# Reading a nanobody interface with elongation factor P

The target is elongation factor P from *Hydrogenobaculum* sp.: MAEKIDINRIQRDMFIEYKGEPYRVVDYDHVKPGKGQAFVRVKAKNMNTGNAIEITYKSSDSIELADFEQVFAEFSYKDADEYHFLTQNTHEMISINAEDIKEEAKFLKEGMTVVVFIYKNKPIGIELPKAVELEVIETDPGFKGDTAAGGSKPAKLETGAVIQVPFFINEGDIVKVDTRTGQYLERLDRAQKK

The starting binder is a 124-residue nanobody (VHH): QVQLQESGGGLVQAGGSLRLSCTTSGFIFNSFSDSWFRQAPGEEREFVGEILGKTRPTRYADSVKGRFTISRDNAKNTFYLQMNSLKTEDTAVYYCARSTRFTDPDDNDDDIPWGQGTQVTVSS

Computed backbone of the complex, before any changes:
Amino acid sequence: MAEKIDINRIQRDMFIEYKGEPYRVVDYDHVKPGKGQAFVRVKAKNMNTGNAIEITYKSSDSIELADFEQVFAEFSYKDADEYHFLTQNTHEMISINAEDIKEEAKFLKEGMTVVVFIYKNKPIGIELPKAVELEVIETDPGFKGDTAAGGSKPAKLETGAVIQVPFFINEGDIVKVDTRTGQYLERLDRAQKK
Amino acid sequence: QVQLQESGGGLVQAGGSLRLSCTTSGFIFNSFSDSWFRQAPGEEREFVGEILGKTRPTRYADSVKGRFTISRDNAKNTFYLQMNSLKTEDTAVYYCARSTRFTDPDDNDDDIPWGQGTQVTVSS
Repeated sequence: MAEKIDINRIQRDMFIEYKGEPYRVVDYDHVKPGKGQAFVRVKAKNMNTGNAIEITYKSSDSIELADFEQVFAEFSYKDADEYHFLTQNTHEMISINAEDIKEEAKFLKEGMTVVVFIYKNKPIGIELPKAVELEVIETDPGFKGDTAAGGSKPAKLETGAVIQVPFFINEGDIVKVDTRTGQYLERLDRAQKK
Repeated sequence: QVQLQESGGGLVQAGGSLRLSCTTSGFIFNSFSDSWFRQAPGEEREFVGEILGKTRPTRYADSVKGRFTISRDNAKNTFYLQMNSLKTEDTAVYYCARSTRFTDPDDNDDDIPWGQGTQVTVSS
């Protein structure tokens, strides 16, 4: 059953249905002109294509929520064209085209738990954990004089992604990375708890 | 800022049941990941379970699997922890959390804006 909400209930990161396709809301803006009826402009990203669009809903419109499933799965392995995930509860294999998750795959390491999005019985994408822990495999040595300026340097992670890190980060360090922004969050202690 | 408020704690005998509630005074995000954590005295806060926002798949810590159930009521901006077959080791302060991303069950993330929690005490 398609669930619908009024425009006042729109929120960021909400999943909506528009013209037969699932979108994730990126941003929205309620507009109340001096004359005329209120409306909301919604910026949304197509879950299948990654394309961004803007949708205008008038105050009398309803917003249809996307009808999809979420499944916890573990990344198992990649071949040339696809990434393969093992569901945690049923141990079934789900395969997703590499082009459909290209950006997420930058931080994807074997054994990671993800959420797989399934729309009309087809896996259409993944959600990574908020933060992931990855090893730095290449970066320049830190310069002592630059730490006071709060500078940064590129670092290549074990997954192949390149992020900006503080100068004190060295090869072999494990860093925590925000998977949405690619931002360095912290260096992990050497497996010491807390 | 959105605040989460835990309620429903109390004193119960081993083998009994309690139902905890987590409500918000702010907006409810249909796609949120909603989770429960607990902290016994002198111990680190530990993951209890999580429910995803749309189709409500759940997962639980091994210590509570089969005994605890998480559910959501989006119309009431509330999610619940149903605790059955309680044991004395379930005694703890219980906290709810909400995120736009799902929670790593092994991650005790200090960036979560924890509420006051609700005390559950299980007597033998």

The site spans several target strands and neighbouring loops. At the start, the binder's CDR1 loop lies against target Q11, M14 and F15, CDR2 covers Q70 and F72, and CDR3 reaches V115, E127 and K130. Numbering runs sequentially along each chain, without an antibody scheme.

Every structure here is a computed model, and every binding outcome is a prediction from such models rather than a measurement. Each round makes replacements in the working design, the best binder so far.

## The CDR3 and CDR2 contacts

Problem 1. Is the R101Y/F102I variant predicted to bind worse than the starting design?

Solution. Yes, far worse. Binder R101 forms a salt bridge with target E127, while F102 lies on a largely hydrophobic target patch including F72, V115 and P129. The variant cannot be placed reliably, so contacts cannot tell us which replacement is responsible.

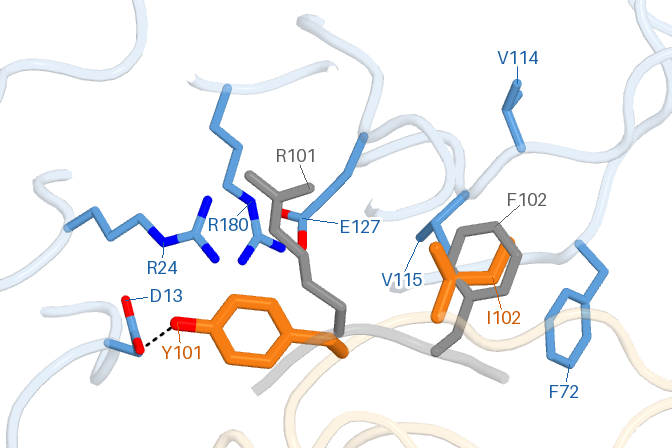
R101Y/F102I near target F72, V115 and E127, with old side chains gray, new ones orange and target residues blue. The close-ups each come from a single predicted structure, whose polar contacts are dashed; the description keeps to bonds found in a majority of the models.

Problem 2. Does P57S improve predicted binding?

Solution. Yes, and it enters the working design. Proline rests against target Q70 and F72, whereas serine touches V71 and hydrogen-bonds to N89 and the F72 backbone. A small hydroxyl group probably suits the exposed backbone of this strand.

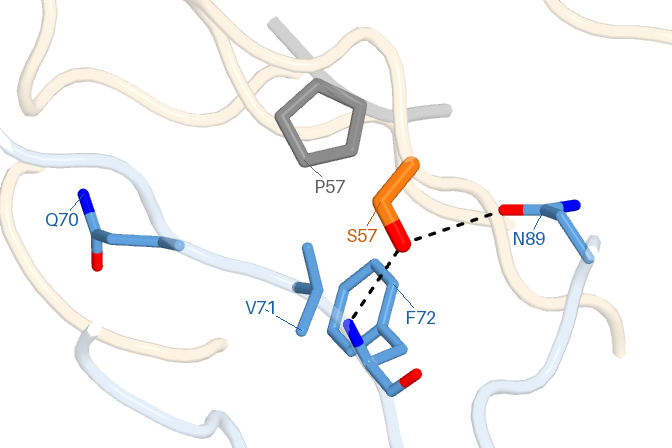
P57S beside target Q70, V71, F72 and N89.

Problem 3. Should we expect the target to be held less tightly after R101S?

Solution. Yes, less tightly. In the working design, arginine pairs with target D13 and E127, although it also sits near the positive R24 and R180. Serine offers only a hydrogen bond to R24, apparently too little in exchange.

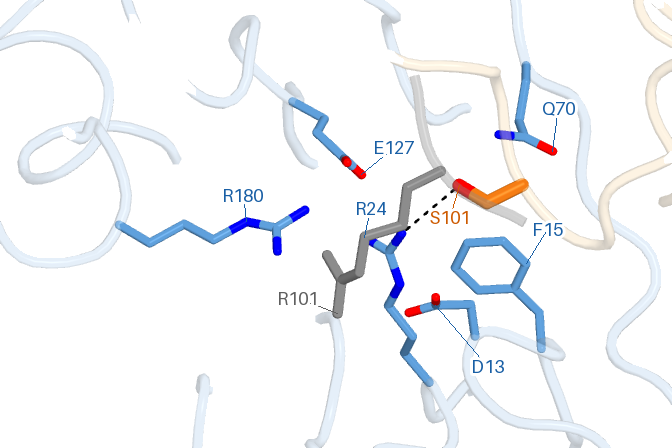
R101S among target D13, R24, E127 and R180.

Problem 4. Would you say the modelled binder attaches better after L52A/R101Y/F102P?

Solution. No, it attaches far less well in the prediction. Binder L52 ordinarily nestles among target Q70, V71, F72 and V115, next to the patch under binder F102. Altering both along with R101 may remove too much support, but no dependable model of the complex shows this.

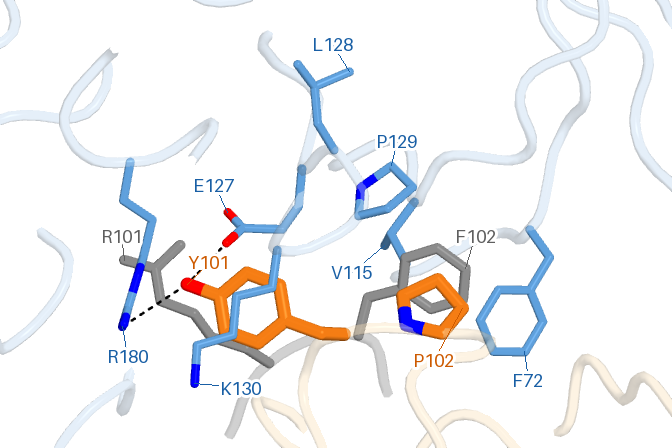
R101Y and F102P near target F72, V115 and E127, with the old binder laid onto the new pose.

## CDR1 and the rim

Problem 5. Is the S31A variant a worse binder in the model?

Solution. Probably, so we leave it aside. Serine touches target F15, and alanine finds no lasting partner. Binder S57 also loses its backbone hydrogen bond to target F72, so any cost may arise away from the replacement.

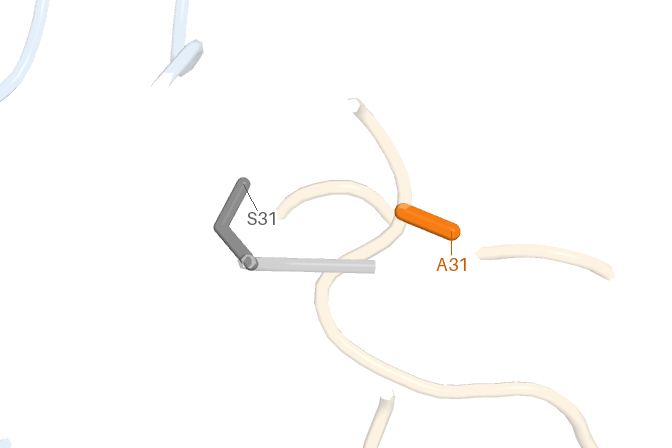
S31A, with the old binder laid onto the new pose and no target residue near enough to draw.

Problem 6. Does S31G/T58A/T103L improve computed binding?

Solution. Yes, and all three replacements join the working design. G31 only grazes target F15 and Q70, A58 gives up threonine's hydrogen bonds to target N89, and position 103 has no stable contact before or after. The contacts do not explain the gain, and no single replacement can take the credit.

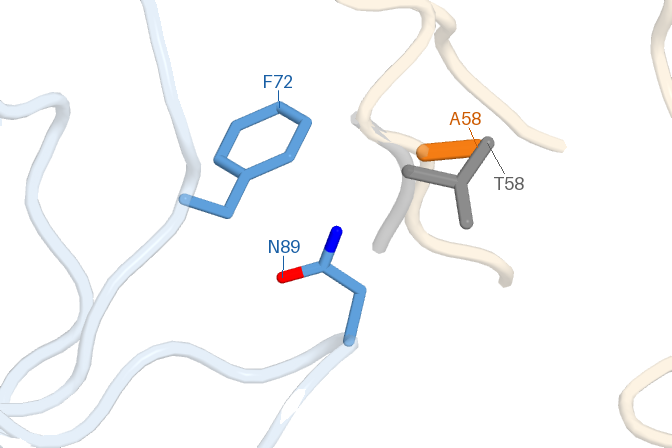
T58A beside target F72 and N89.

Problem 7. Will the predicted grip loosen after G53Y/K54Y/D107W?

Solution. Yes, greatly. Y53 merely brushes target Q70, as glycine does. Y54 trades a salt bridge with target D67 for contact with F15, F68 and Q70, and W107 settles against target K130, A131, K176 and L185, where aspartate has no steady hold. Meanwhile, binder S57 loses target V71 and F72. The added bulk may unseat CDR2, which warns us against equating more contact with better fit.

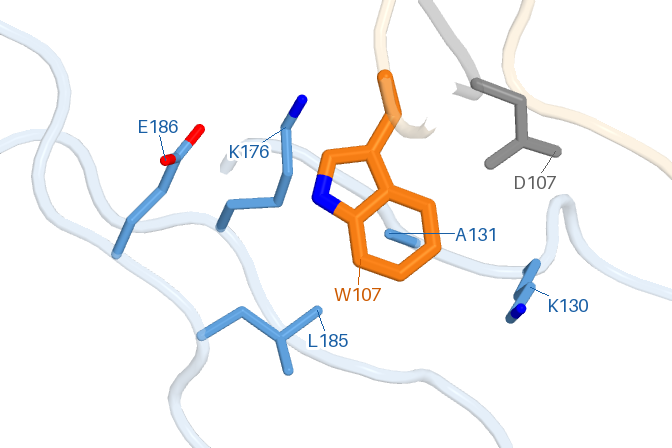
D107W near target K130, A131, K176 and L185.

## The surface around target F72 and V115

Problem 8. Can you say whether K54R/F102P attaches better in the model?

Solution. It is predicted to attach less well. R54 keeps the salt bridge to target D67 and adds one to E3. P102 retains target F72 and V115 but loses E127, L128 and P129, and the binder shifts. The extra charge pair is evidently not enough to make this combination pay.

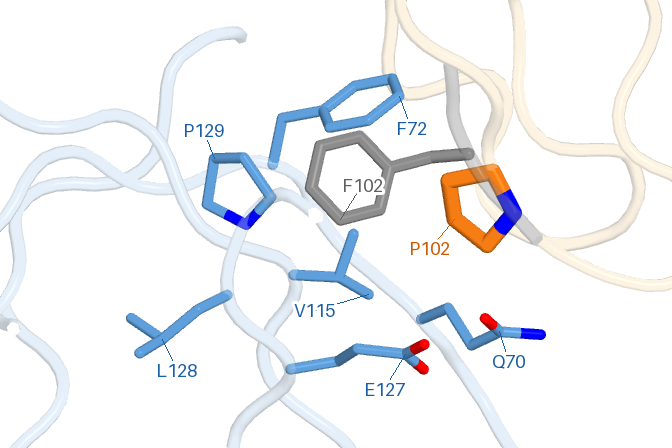
F102P against target F72, V115, E127, L128 and P129.

Problem 9. Is G53S/T55G/F102P expected to bind worse than the working design?

Solution. Probably, yes. S53 still only skims target Q70, while G55 loses threonine's contact with target E69 and its hydrogen bond to the Q70 backbone. P102 reaches just V115 and E127 on the target as the binder moves. This round cannot separate the three effects.

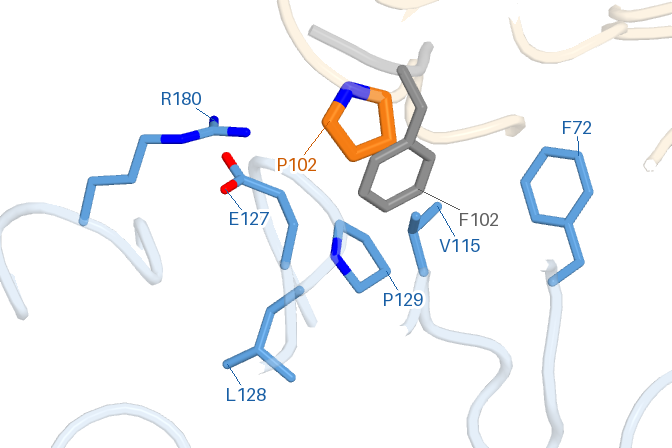
F102P near target F72, V115, E127 and R180.

Problem 10. Does L52P/T55S/R101G improve predicted binding?

Solution. No, it makes it far worse. S55 preserves the hydrogen bond to the target's Q70 backbone, but P52 loses target V71 and V115, and G101 has no side chain to pair with target D13. Weakening two loops together may account for the size of the drop.

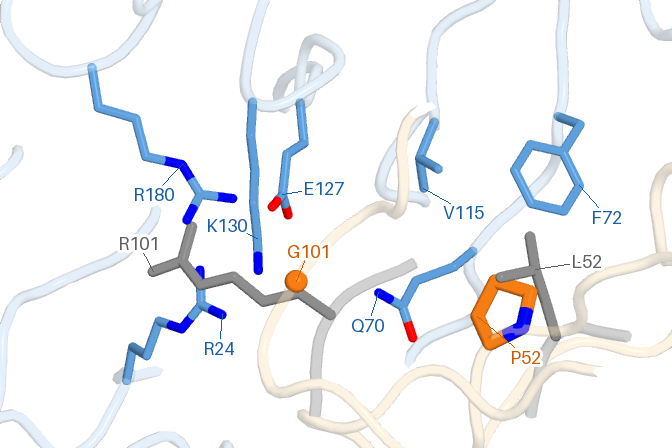
L52P and R101G with target Q70, F72, V115 and E127.

Problem 11. Will F102P alone loosen the modelled hold on the target?

Solution. No, the predicted hold is about equally tight, and the working design keeps phenylalanine. Of the ring's contacts, proline retains only target V115. However, the binder shifts, bringing its F27 onto target M14 and its T100 onto target Q11 and R12, which may compensate. The results of rounds 8 and 9 therefore seem to depend on the accompanying replacements.

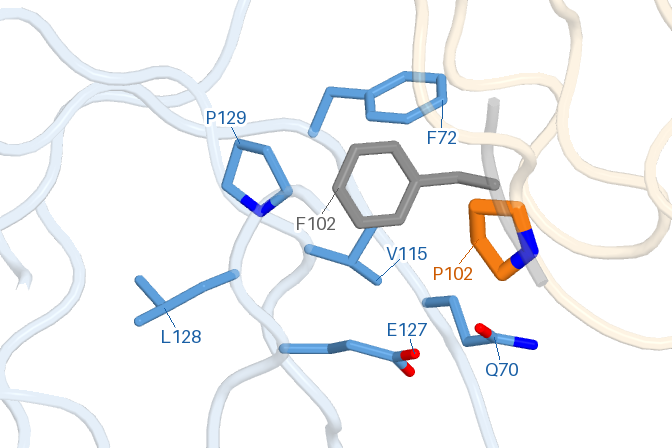
F102P beside target Q70, F72, V115 and P129.

Problem 12. Would you expect better attachment after L52P alone?

Solution. No, predicted attachment is poorer. Proline keeps target Q70 and F72 but lacks leucine's reach to V71 and V115. Binder S57 also loses its hydrogen bond to the target backbone, suggesting that leucine both fills space and helps seat the loop.

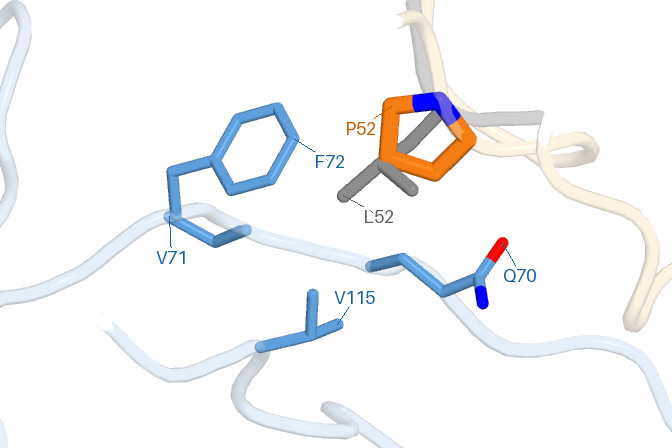
L52P among target Q70, V71, F72 and V115.

Problem 13. Is the T55G/R101L variant computed to bind worse?

Solution. No, it is better, and it becomes the working design. G55 gives up threonine's contacts with target E69 and Q70. L101 exchanges the salt bridge to target D13 for packing against V115, F117 and E127. Leucine plausibly extends the hydrophobic contact beside binder F102, though neither replacement is tested alone.

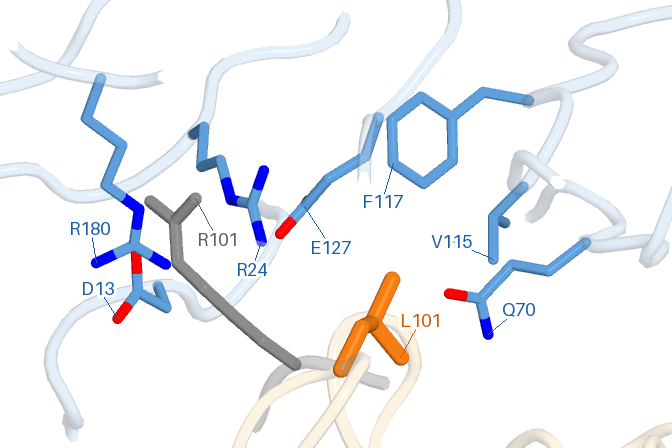
R101L near target D13, V115, F117 and E127.

Problem 14. Does S57E/R59W strengthen binding in the model?

Solution. No, predicted binding is far worse. E57 touches target V71 and F72 and bonds to N89, but loses serine's hydrogen bond to the F72 backbone. W59 keeps arginine's contact with target F72 and adds T113. Binder N30 also loses its bonds to target F68 and Q70, so the larger side chains may disturb the fit beyond their own loop.

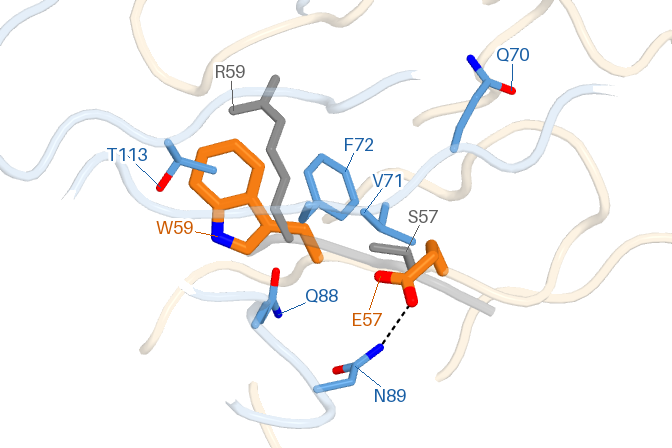
S57E/R59W beside target V71, F72, N89 and T113.

Problem 15. In the present working design, should we expect a looser hold after F102P?

Solution. Yes, a far looser one. Phenylalanine now covers target F72, T113, V114, V115, L128 and P129, whereas proline meets only V115 and E127. Compare round 11, where the same replacement is roughly neutral. With G55 and L101 in place, the interface appears to depend more on the ring, so tolerance in one background need not carry into another.

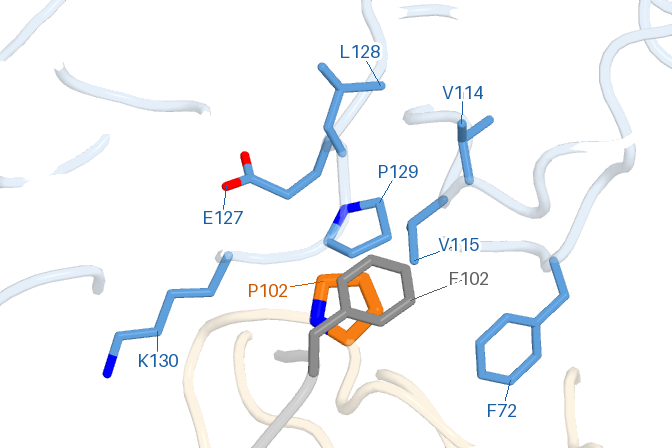
F102P against target F72, V114, V115, L128 and P129.

## CDR1 together with binder position 101

Problem 16. Would you say F29L/L101S attaches better in the model?

Solution. No, predicted attachment is about as before, and the working design stands. F29 lies on target Q11, M14 and L65; leucine keeps M14, reaches I5 and R9, and bonds to Q11 through its own backbone. S101 swaps leucine's packing for a hydrogen bond to target K130. The binder shifts, and the new contacts may offset those lost.

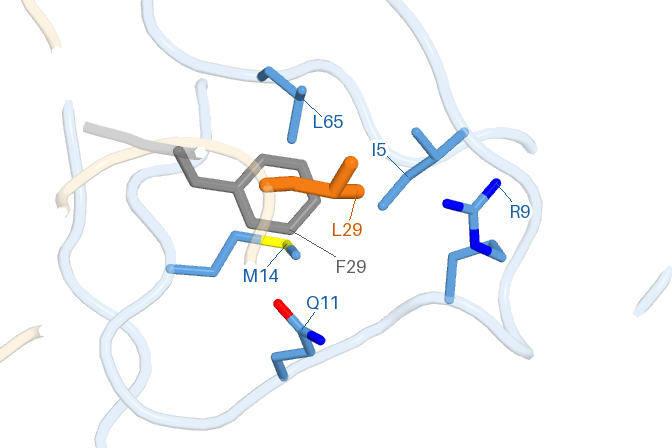
F29L among target I5, R9, Q11, M14 and L65.

Problem 17. Is G31S/F32D/L101R predicted to bind worse than the working design?

Solution. Yes, worse. S31 touches target F15 but loses glycine's backbone hydrogen bond to target Q70, and D32 abandons phenylalanine's contacts with target Q11 and D13. R101 loses leucine's packing and sits near the positive target K130 without recovering its earlier salt bridges. Lost contact and charge repulsion may both contribute.

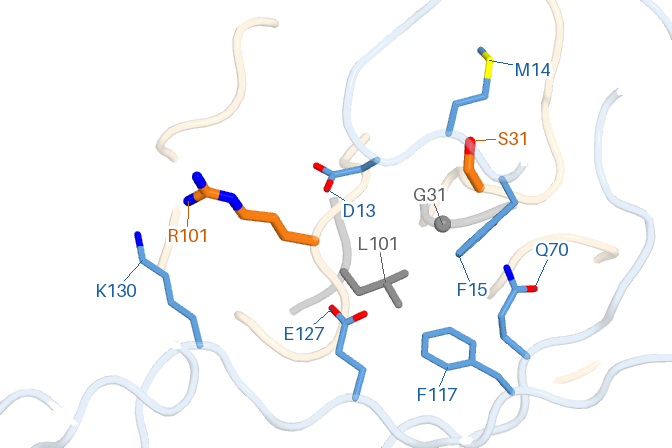
L101R and G31S near target F15, Q70, F117 and K130.

## The whole interface

The best design carries S31G/T55G/P57S/T58A/R101L/T103L, from rounds 2, 6 and 13, and is predicted to bind far better than the start.

Its sequence is: QVQLQESGGGLVQAGGSLRLSCTTSGFIFNGFSDSWFRQAPGEEREFVGEILGKGRSARYADSVKGRFTISRDNAKNTFYLQMNSLKTEDTAVYYCARSTLFLDPDDNDDDIPWGQGTQVTVSS

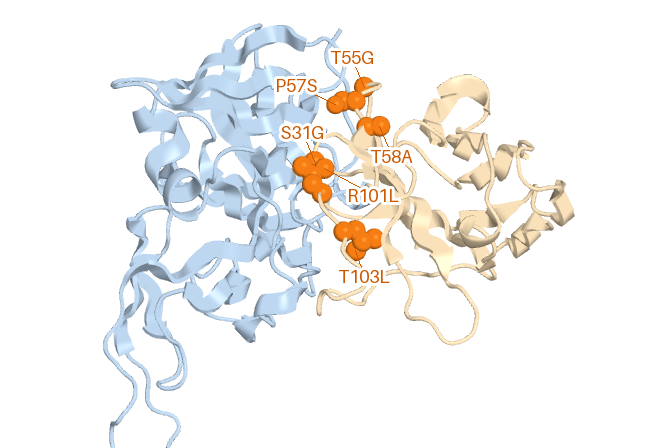
The final complex, with the target pale blue, the binder pale orange and side chains that differ from the start as orange spheres.

So what does this target want? The predictions favor hydrophobic cover over its F72 and V115, supplied by leucine at binder position 52 and an aromatic ring at 102. Alongside these, they favor a small hydrogen-bonding serine at 57, facing the target's F72 backbone. Leucine at 101 extends the cover to target F117, although serine is comparable when paired with F29L. In CDR1, the preferred model sets binder F29 and F32 around target Q11, with binder N30 and G31 bonding to target Q70.

The predictions argue against proline at 52, against proline at 102 once G55 and L101 are present, and against the bulky combinations tried in and around CDR2. They also disfavor the combination that puts charges at 32 and 101, and they suggest that new contacts at the rim are a poor trade if the central fit suffers.